The binder covered a largely hydrophobic patch between the helices and strands of a LAGLIDADG homing endonuclease domain-containing protein from Bacillota, together with a lysine-rich strand along its edge. All structures and binding effects here are computed estimates that await experimental confirmation.

Target sequence: MFIHEIVGIFKDKNGALIVLESGKKIKVNVLPIQLIDSLKKHFIRPAILHHYKLPILIQDTWLQPTLSLKNKECEFINLFKITKIVQKDYGSQIYFKNYSCFISFPTNLVYRYIKRNLDFKLRISYPFE

Starting 71-residue minibinder: MEEIRRGLEQLLKELPKVKTKKELYSIFQKTVALHVEIALQKGENTELKSKTPKNKKQGENAINEALSFIN

A model of the two together, with the target as the first chain:
Amino acid sequence: MFIHEIVGIFKDKNGALIVLESGKKIKVNVLPIQLIDSLKKHFIRPAILHHYKLPILIQDTWLQPTLSLKNKECEFINLFKITKIVQKDYGSQIYFKNYSCFISFPTNLVYRYIKRNLDFKLRISYPFE
Amino acid sequence: MEEIRRGLEQLLKELPKVKTKKELYSIFQKTVALHVEIALQKGENTELKSKTPKNKKQGENAINEALSFIN
């Protein structure tokens, strides 16, 4: 439906905070990884081969895990919605149109994941499955 | 919005037939996804307060909570 409006799914205590491009927020009482599993099953077309730490596709929206999918602290970010990246001592401050957050990735790693996400988007966008 | 309501109502019909915790969790997963759809369509801040259900009554309560956001 409008999954592309999601800029990220962040941990909020024992739940998740979905942040939209507008800055609006949706709160649920499941962890981000549990929410991703729910959204994948509800909105996803047949799975394309995925490997550990690769971006996750839900409808037309790519979401990058910030940690291992087995880590309860794992969050999910639409890297294509980032407007600015600022290097900090132990990570990066990531800016969206109406939100910002900190991640423990140095800026060079964030750019590398953006490129990887783009490469996968180009491969998957063609209707061959 | 009618499609989302029908989906939630279908979950209410399926819930009595659930026999395992895995099936109950599957119903809840669909409920959460439909709530997110409602919130995306309305463009409003929302909160689904229901937690992972441990029994069918809790599953039913989650579905009814999601339904309450349609209007």

The binder's second helix lay across the patch, placing Val36 and Leu40 against nonpolar target side chains, while binder residues 46 to 48 formed a short strand paired with the backbone of target Lys25 and Lys27. Each mutant was made from, and compared with, the working design, meaning the best binder up to that point.

The first mutant was V36A+L48K. Binder Val36 had rested against target Ile18 and Leu39, and binder Leu48 had paired with the backbone of target Lys27. Computationally, the mutant bound far less favorably than the starting design. It had no reliable pose, possibly because alanine left a hydrophobic gap or lysine brought charge too near the target's lysines.

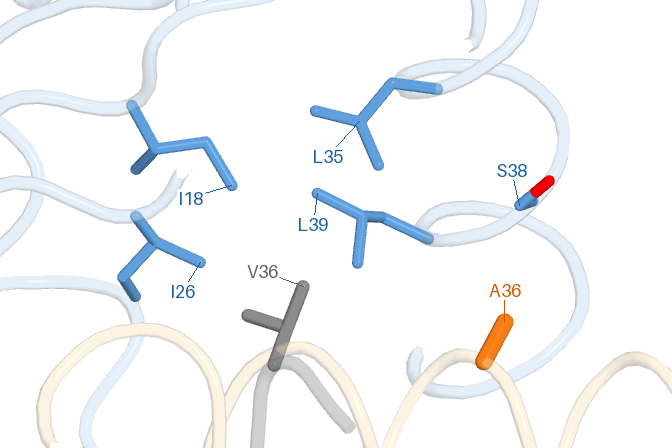
V36A overlaid on the working design's pose near target Ile18 and Leu39, with the old side chain gray, the new one orange and target residues blue. Only one of the repeated predictions is pictured each time, with dashes for its possible hydrogen bonds; the text follows the consensus of the predictions, so the two can differ.

In N45I+L48W, the replaced binder residues had hydrogen-bonded to the target backbone, Asn45 at Lys25 and Leu48 at Lys27. Much of the predicted affinity was lost. No clear binding mode emerged; isoleucine has no hydrogen-bonding side chain, and tryptophan may have crowded the paired strands.

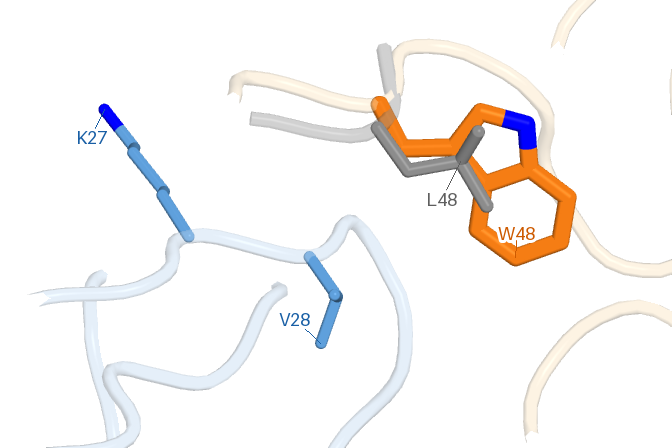
L48W beside target Lys27 and Val28.

E37D+A39L altered the binder helix, where Glu37 had touched target Met1 and Phe43 and hydrogen-bonded to target His42, and Ala39 had met target Ile26. Here modelled binding fell sharply. The complex was uncertain, and either aspartate's shorter reach or leucine's bulk could have been responsible.

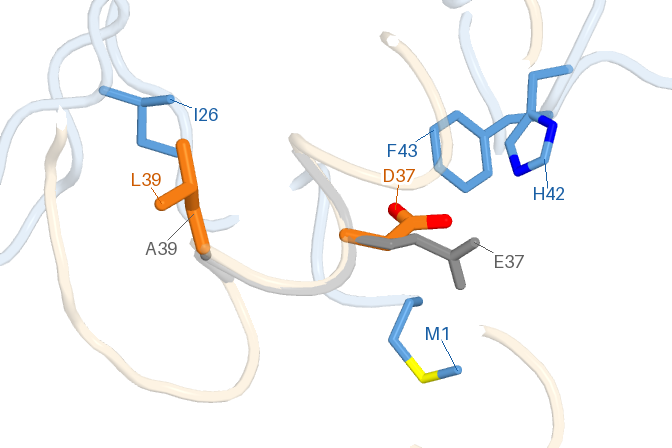
E37D+A39L overlaid on the working design's pose, with target Met1, Ile26, His42 and Phe43.

E37D+L48E again shortened the binder glutamate facing target His42, and replaced the leucine paired with target Lys27. The pair made predicted binding much weaker. The binder could not be placed reliably. Both charges had now fared poorly at position 48, hinting at a nonpolar preference, although neither was tested alone.

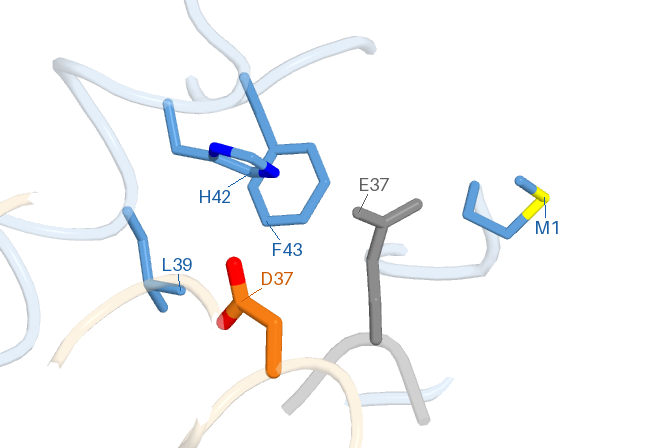
E37D superposed on the working design's pose near target Met1, His42 and Phe43.

L34N+T46Q changed binder Leu34, which lay against target His42, and binder Thr46, whose backbone paired with target Lys25 and Lys27. This mutant was predicted to associate far less readily than the working design. Its placement was unresolved; lost nonpolar contact with the histidine was one possible cause.

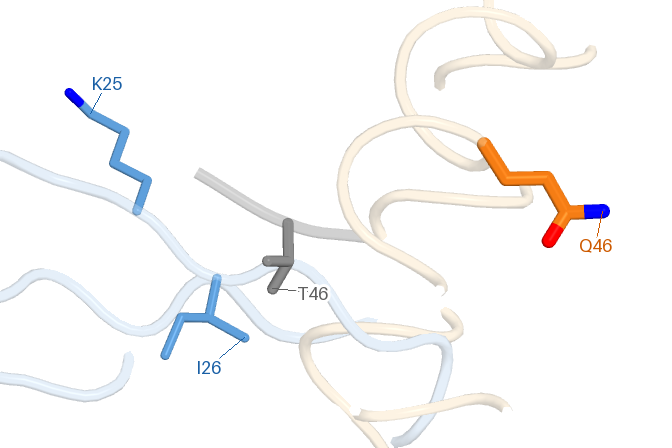
T46Q overlaid on the working design's pose beside target Lys25 and Ile26.

G43E+L48K replaced a binder loop glycine that grazed target Lys24, along with the leucine opposite target Lys27. In the calculations, it bound much less favorably. No dependable pose remained. Lysine at position 48 was again suspect, though removing glycine could also have strained the loop.

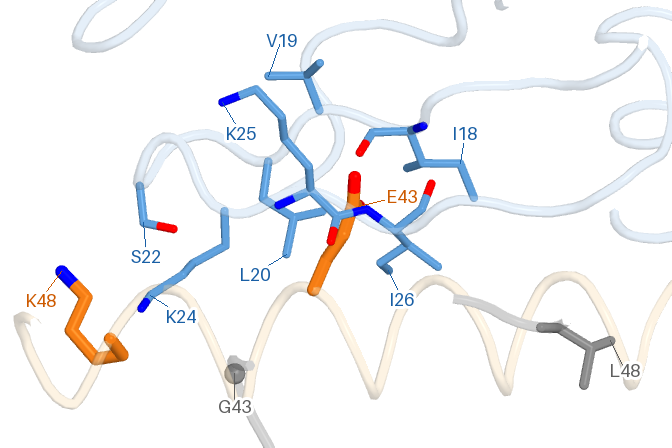
G43E+L48K superposed on the working design's pose, with target Lys24, Lys25 and Ile26.

E37A+T46K removed the binder carboxylate bonded to target His42 and replaced the threonine paired with target Lys25 and Lys27. A large loss of computed affinity followed. The geometry was uncertain, but a new lysine beside those target lysines might have been repelled.

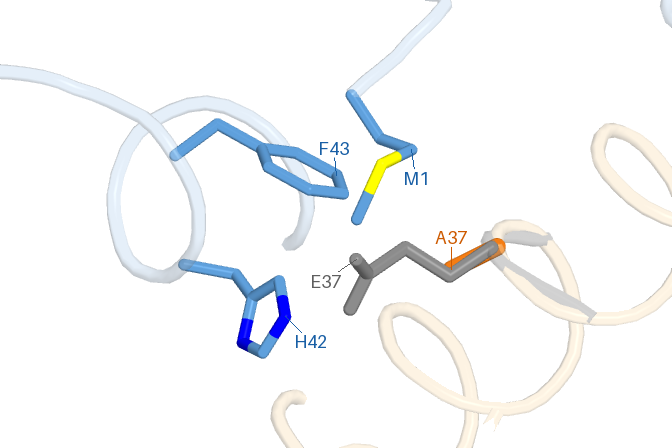
E37A overlaid on the working design's pose near target Met1, His42 and Phe43.

L48K+S50A changed the binder leucine opposite target Lys27 and a serine that only brushed target Asn29. Here predicted binding dropped steeply, and no trustworthy complex formed. With L48K now unfavorable alongside three different partners, it was the likelier cause.

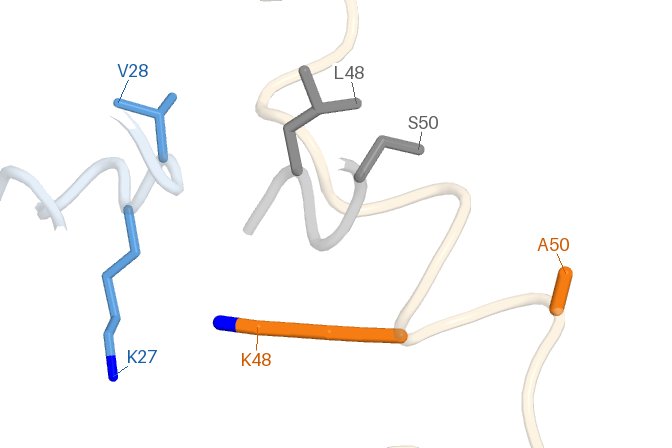
L48K+S50A superposed on the working design's pose beside target Lys27 and Val28.

N45D+K57E involved binder Asn45, hydrogen-bonded to the backbone of target Lys25, and binder Lys57, which sat in the third helix without a lasting target contact. The substitutions made predicted binding stronger, and this mutant became the working design. Binder Asp45 kept the hydrogen bond and Glu57 remained uninvolved, while binder Leu48 gained contact with target Val28 and binder Leu40 lost target Ile3. Both substitutions made the binder more negative, which plausibly suited the lysine-rich edge, but their contributions could not be separated.

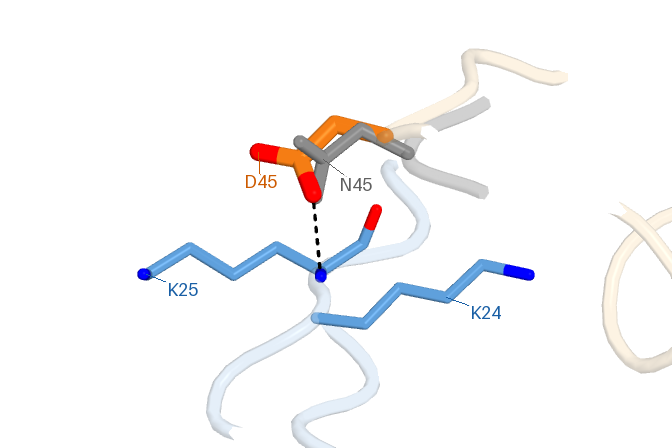
N45D beside target Lys24 and Lys25.

V32L+T46Q enlarged binder Val32, which scarcely reached target Val28 and Leu35, and binder Thr46, paired with target Lys25 and Lys27. The mutant was predicted to associate more readily, and both substitutions were carried forward. Binder Leu32 settled against target Val30 and Leu35, while binder Gln46 retained the backbone pairing and added contact with target Ile26. The longer side chains probably filled unused space. In hindsight, L34N seemed the more likely liability in L34N+T46Q.

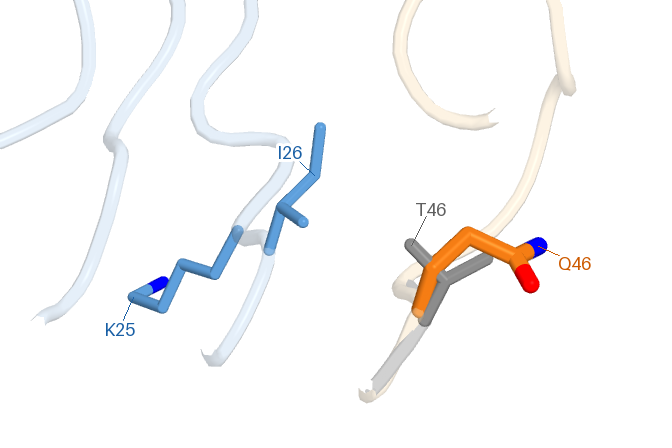
T46Q beside target Lys25 and Ile26.

L40W+Q46W placed tryptophans at binder Leu40, which contacted target Phe2, Leu20 and Ile26, and at binder Gln46, also against target Ile26. Computationally, this bound less favorably than the working design. Binder Trp40 kept target Phe2 and formed hydrogen bonds to target Glu5 and, through its backbone, Lys24, but left Leu20. Neither tryptophan held target Ile26, and a backbone bond between binder Leu48 and target Asn29 disappeared. The rings may have been too large to seat without disturbing the strand.

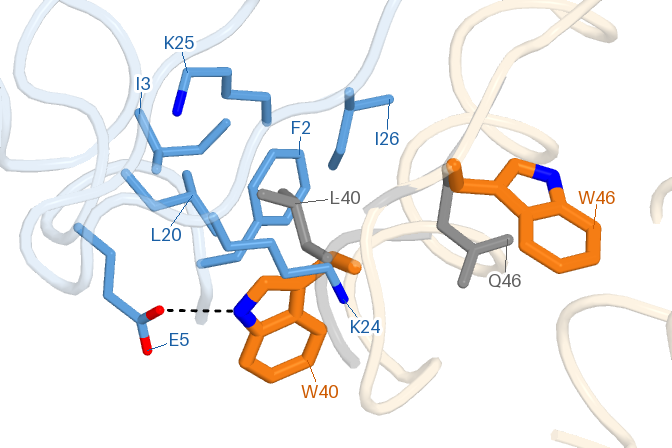
L40W+Q46W among target Phe2, Glu5, Leu20, Lys24 and Ile26.

Y25T+L34Q replaced binder Tyr25, marginally in contact with target Gln34, and the binder leucine against target His42. Predicted affinity was greatly reduced, with no well-defined pose. A second polar replacement at position 34 supported a need for nonpolar packing there, without excluding a role for the tyrosine.

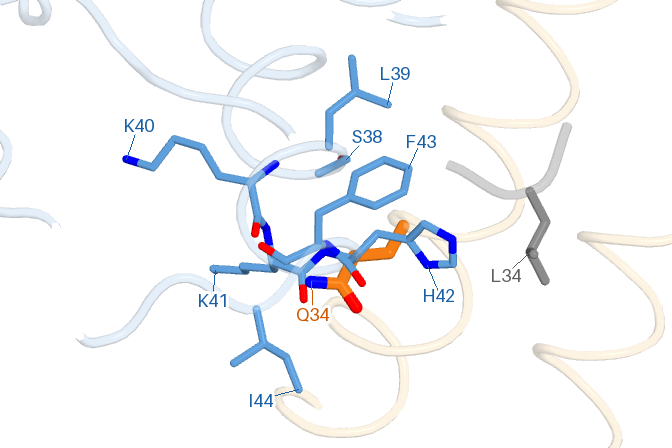
L34Q overlaid on the working design's pose near target Ser38, Lys41 and His42.

L32P+L40Y changed the binder leucines that met target Val30 and Leu35, and target Phe2, Leu20 and Ile26, respectively. Here modelled binding was far lower. The binder found no convincing position; proline probably disrupted the helix, and tyrosine may have fitted the patch poorly.

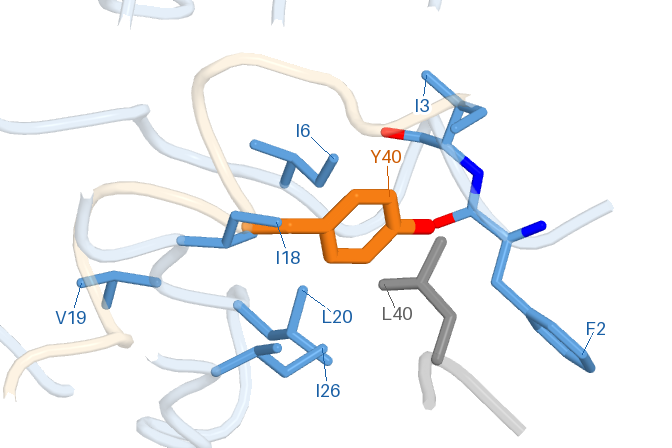
L40Y superposed on the working design's pose among target Phe2, Leu20 and Ile26.

In Q29L+G43Y, binder Gln29 had touched target Ser38 and hydrogen-bonded to target Lys41, whereas binder Gly43 had only skirted target Lys24. The pair made computed binding much weaker and left the pose undetermined. Losing either the polar bond or the loop's flexibility could have accounted for this.

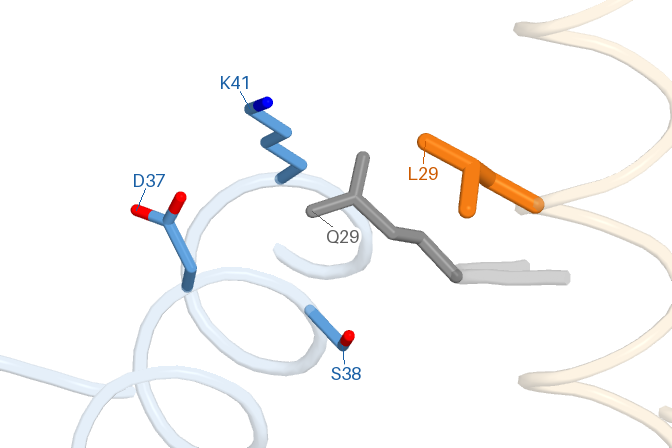
Q29L overlaid on the working design's pose near target Asp37, Ser38 and Lys41.

E37M+L40F replaced the binder glutamate bonded to target His42 and the leucine against target Phe2, Leu20 and Ile26. It was expected to associate far less readily. No reliable contacts could be assigned, but every aromatic residue tried at position 40 had accompanied a loss, suggesting limited room.

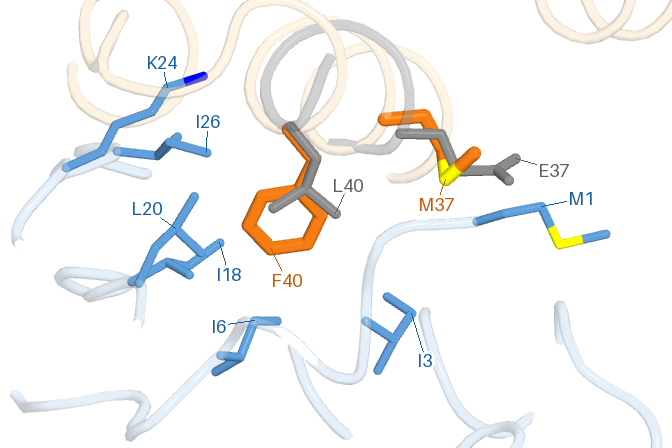
E37M+L40F superposed on the working design's pose, with target Met1, Ile6, Leu20 and Ile26.

K42F+E47A changed binder Lys42, whose backbone bonded to target Lys24, and binder Glu47, which lay along target Lys27. The modelled mutant bound much less favorably and had no settled pose. Removing an acid beside a target lysine may have cost electrostatic attraction, although the phenylalanine could also have contributed.

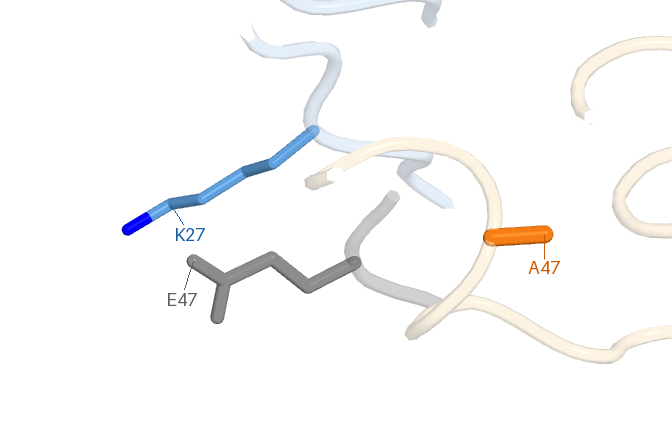
E47A overlaid on the working design's pose beside target Lys27.

L40M+T52V exchanged the binder leucine against target Phe2, Leu20 and Ile26, and a loop threonine lightly touching target Val30 and Gln34. Predicted affinity declined. Both new residues kept those contacts, binder Leu48 gained target Ile26, and binder Glu37 lost its bond to target His42. These small shifts did not clearly explain the result.

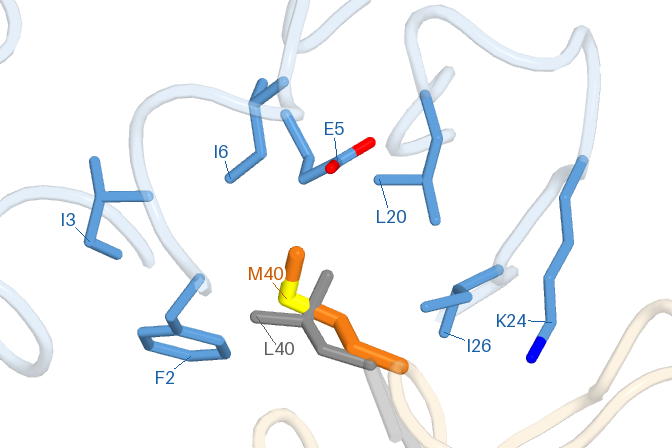
L40M among target Phe2, Leu20 and Ile26.

L40I+K42S altered the same leucine and the binder lysine whose backbone bonded to target Lys24. Here predicted binding held about steady, and the working design was retained. Binder Ile40 kept target Phe2 and Leu20 and traded Ile26 for Ile6, while binder Ser42 preserved the backbone bond. New hydrogen bonds from binder Glu44 and Glu47 to target Lys24 and Asn29, respectively, may have offset the separation of binder Glu37 from target His42 and of binder Gln46 from target Ile26.

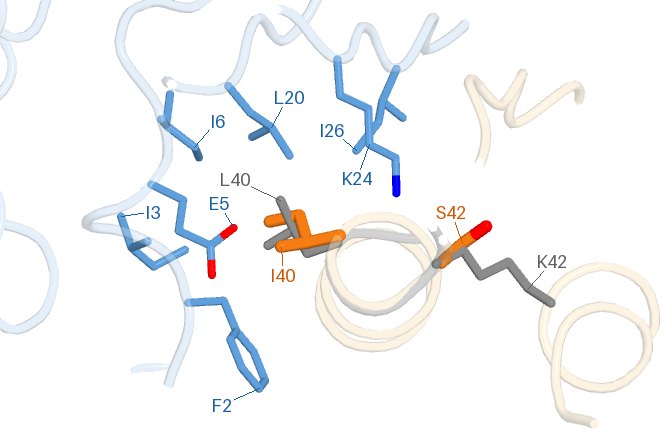
L40I+K42S with target Phe2, Ile6, Leu20 and Lys24.

A39Q+K51F replaced binder Ala39, which touched target Ile26 and bonded through its backbone to target Lys24, and binder Lys51, by now only grazing target Asn29. Computed binding became much weaker. Binder Gln39 kept alanine's contacts and binder Phe51 lay against target Asn29. However, binder Leu40 shifted toward target Ile3 and Ile6, both it and binder Gln46 lost target Ile26, and binder Leu48 lost its backbone bond to target Asn29. The added bulk may have loosened the strand pairing.

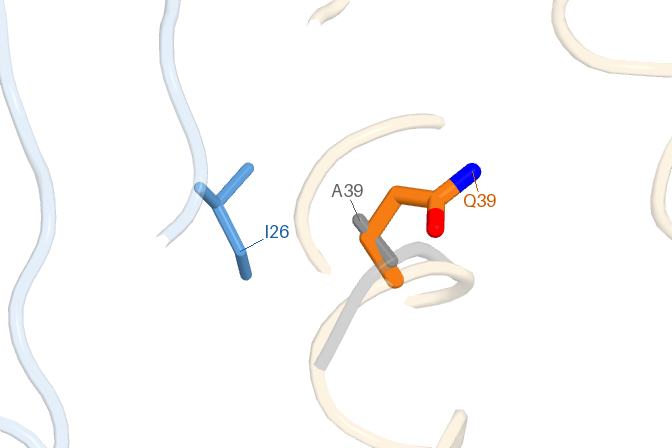
A39Q beside target Ile26.

The best design overall carried V32L+N45D+T46Q+K57E. It had a confidently modelled interface and was predicted to bind far better than the starting design.

Final sequence: MEEIRRGLEQLLKELPKVKTKKELYSIFQKTLALHVEIALQKGEDQELKSKTPKNKEQGENAINEALSFIN

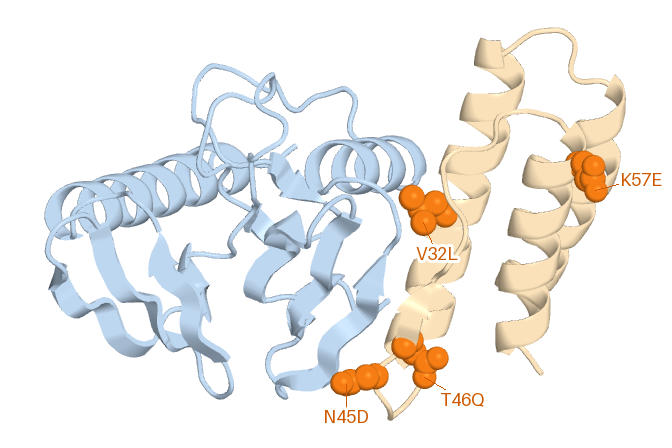
The whole final complex, with the target pale blue, the binder pale orange and side chains that differ from the start as orange spheres.

Taken together, the predictions favored a binder that laid a helix on the hydrophobic patch and paired a strand with target Lys25, Lys27 and Asn29. Because substitutions came in pairs, preferences at single positions remained inferences. Aliphatic binder side chains carried the core: Leu32 against target Val30 and Leu35, Val36 against target Ile18 and Leu39, leucine or isoleucine at 40 against target Phe2 and Leu20, and Leu48 against target Val28. Around them, the favored binder kept Leu34 on target His42, a small Ala39 and a longer Gln46 on target Ile26, and polar Gln29 and Glu37 bonded to target Lys41 and His42, although the histidine bond appeared replaceable. Acidic residues at binder positions 45 and 47 suited the lysine-rich edge. The predictions argued against charge or tryptophan at binder position 48, aromatic rings at 40, larger residues at 39, polar residues at 34, replacement of Gly43 and proline within the contact helix.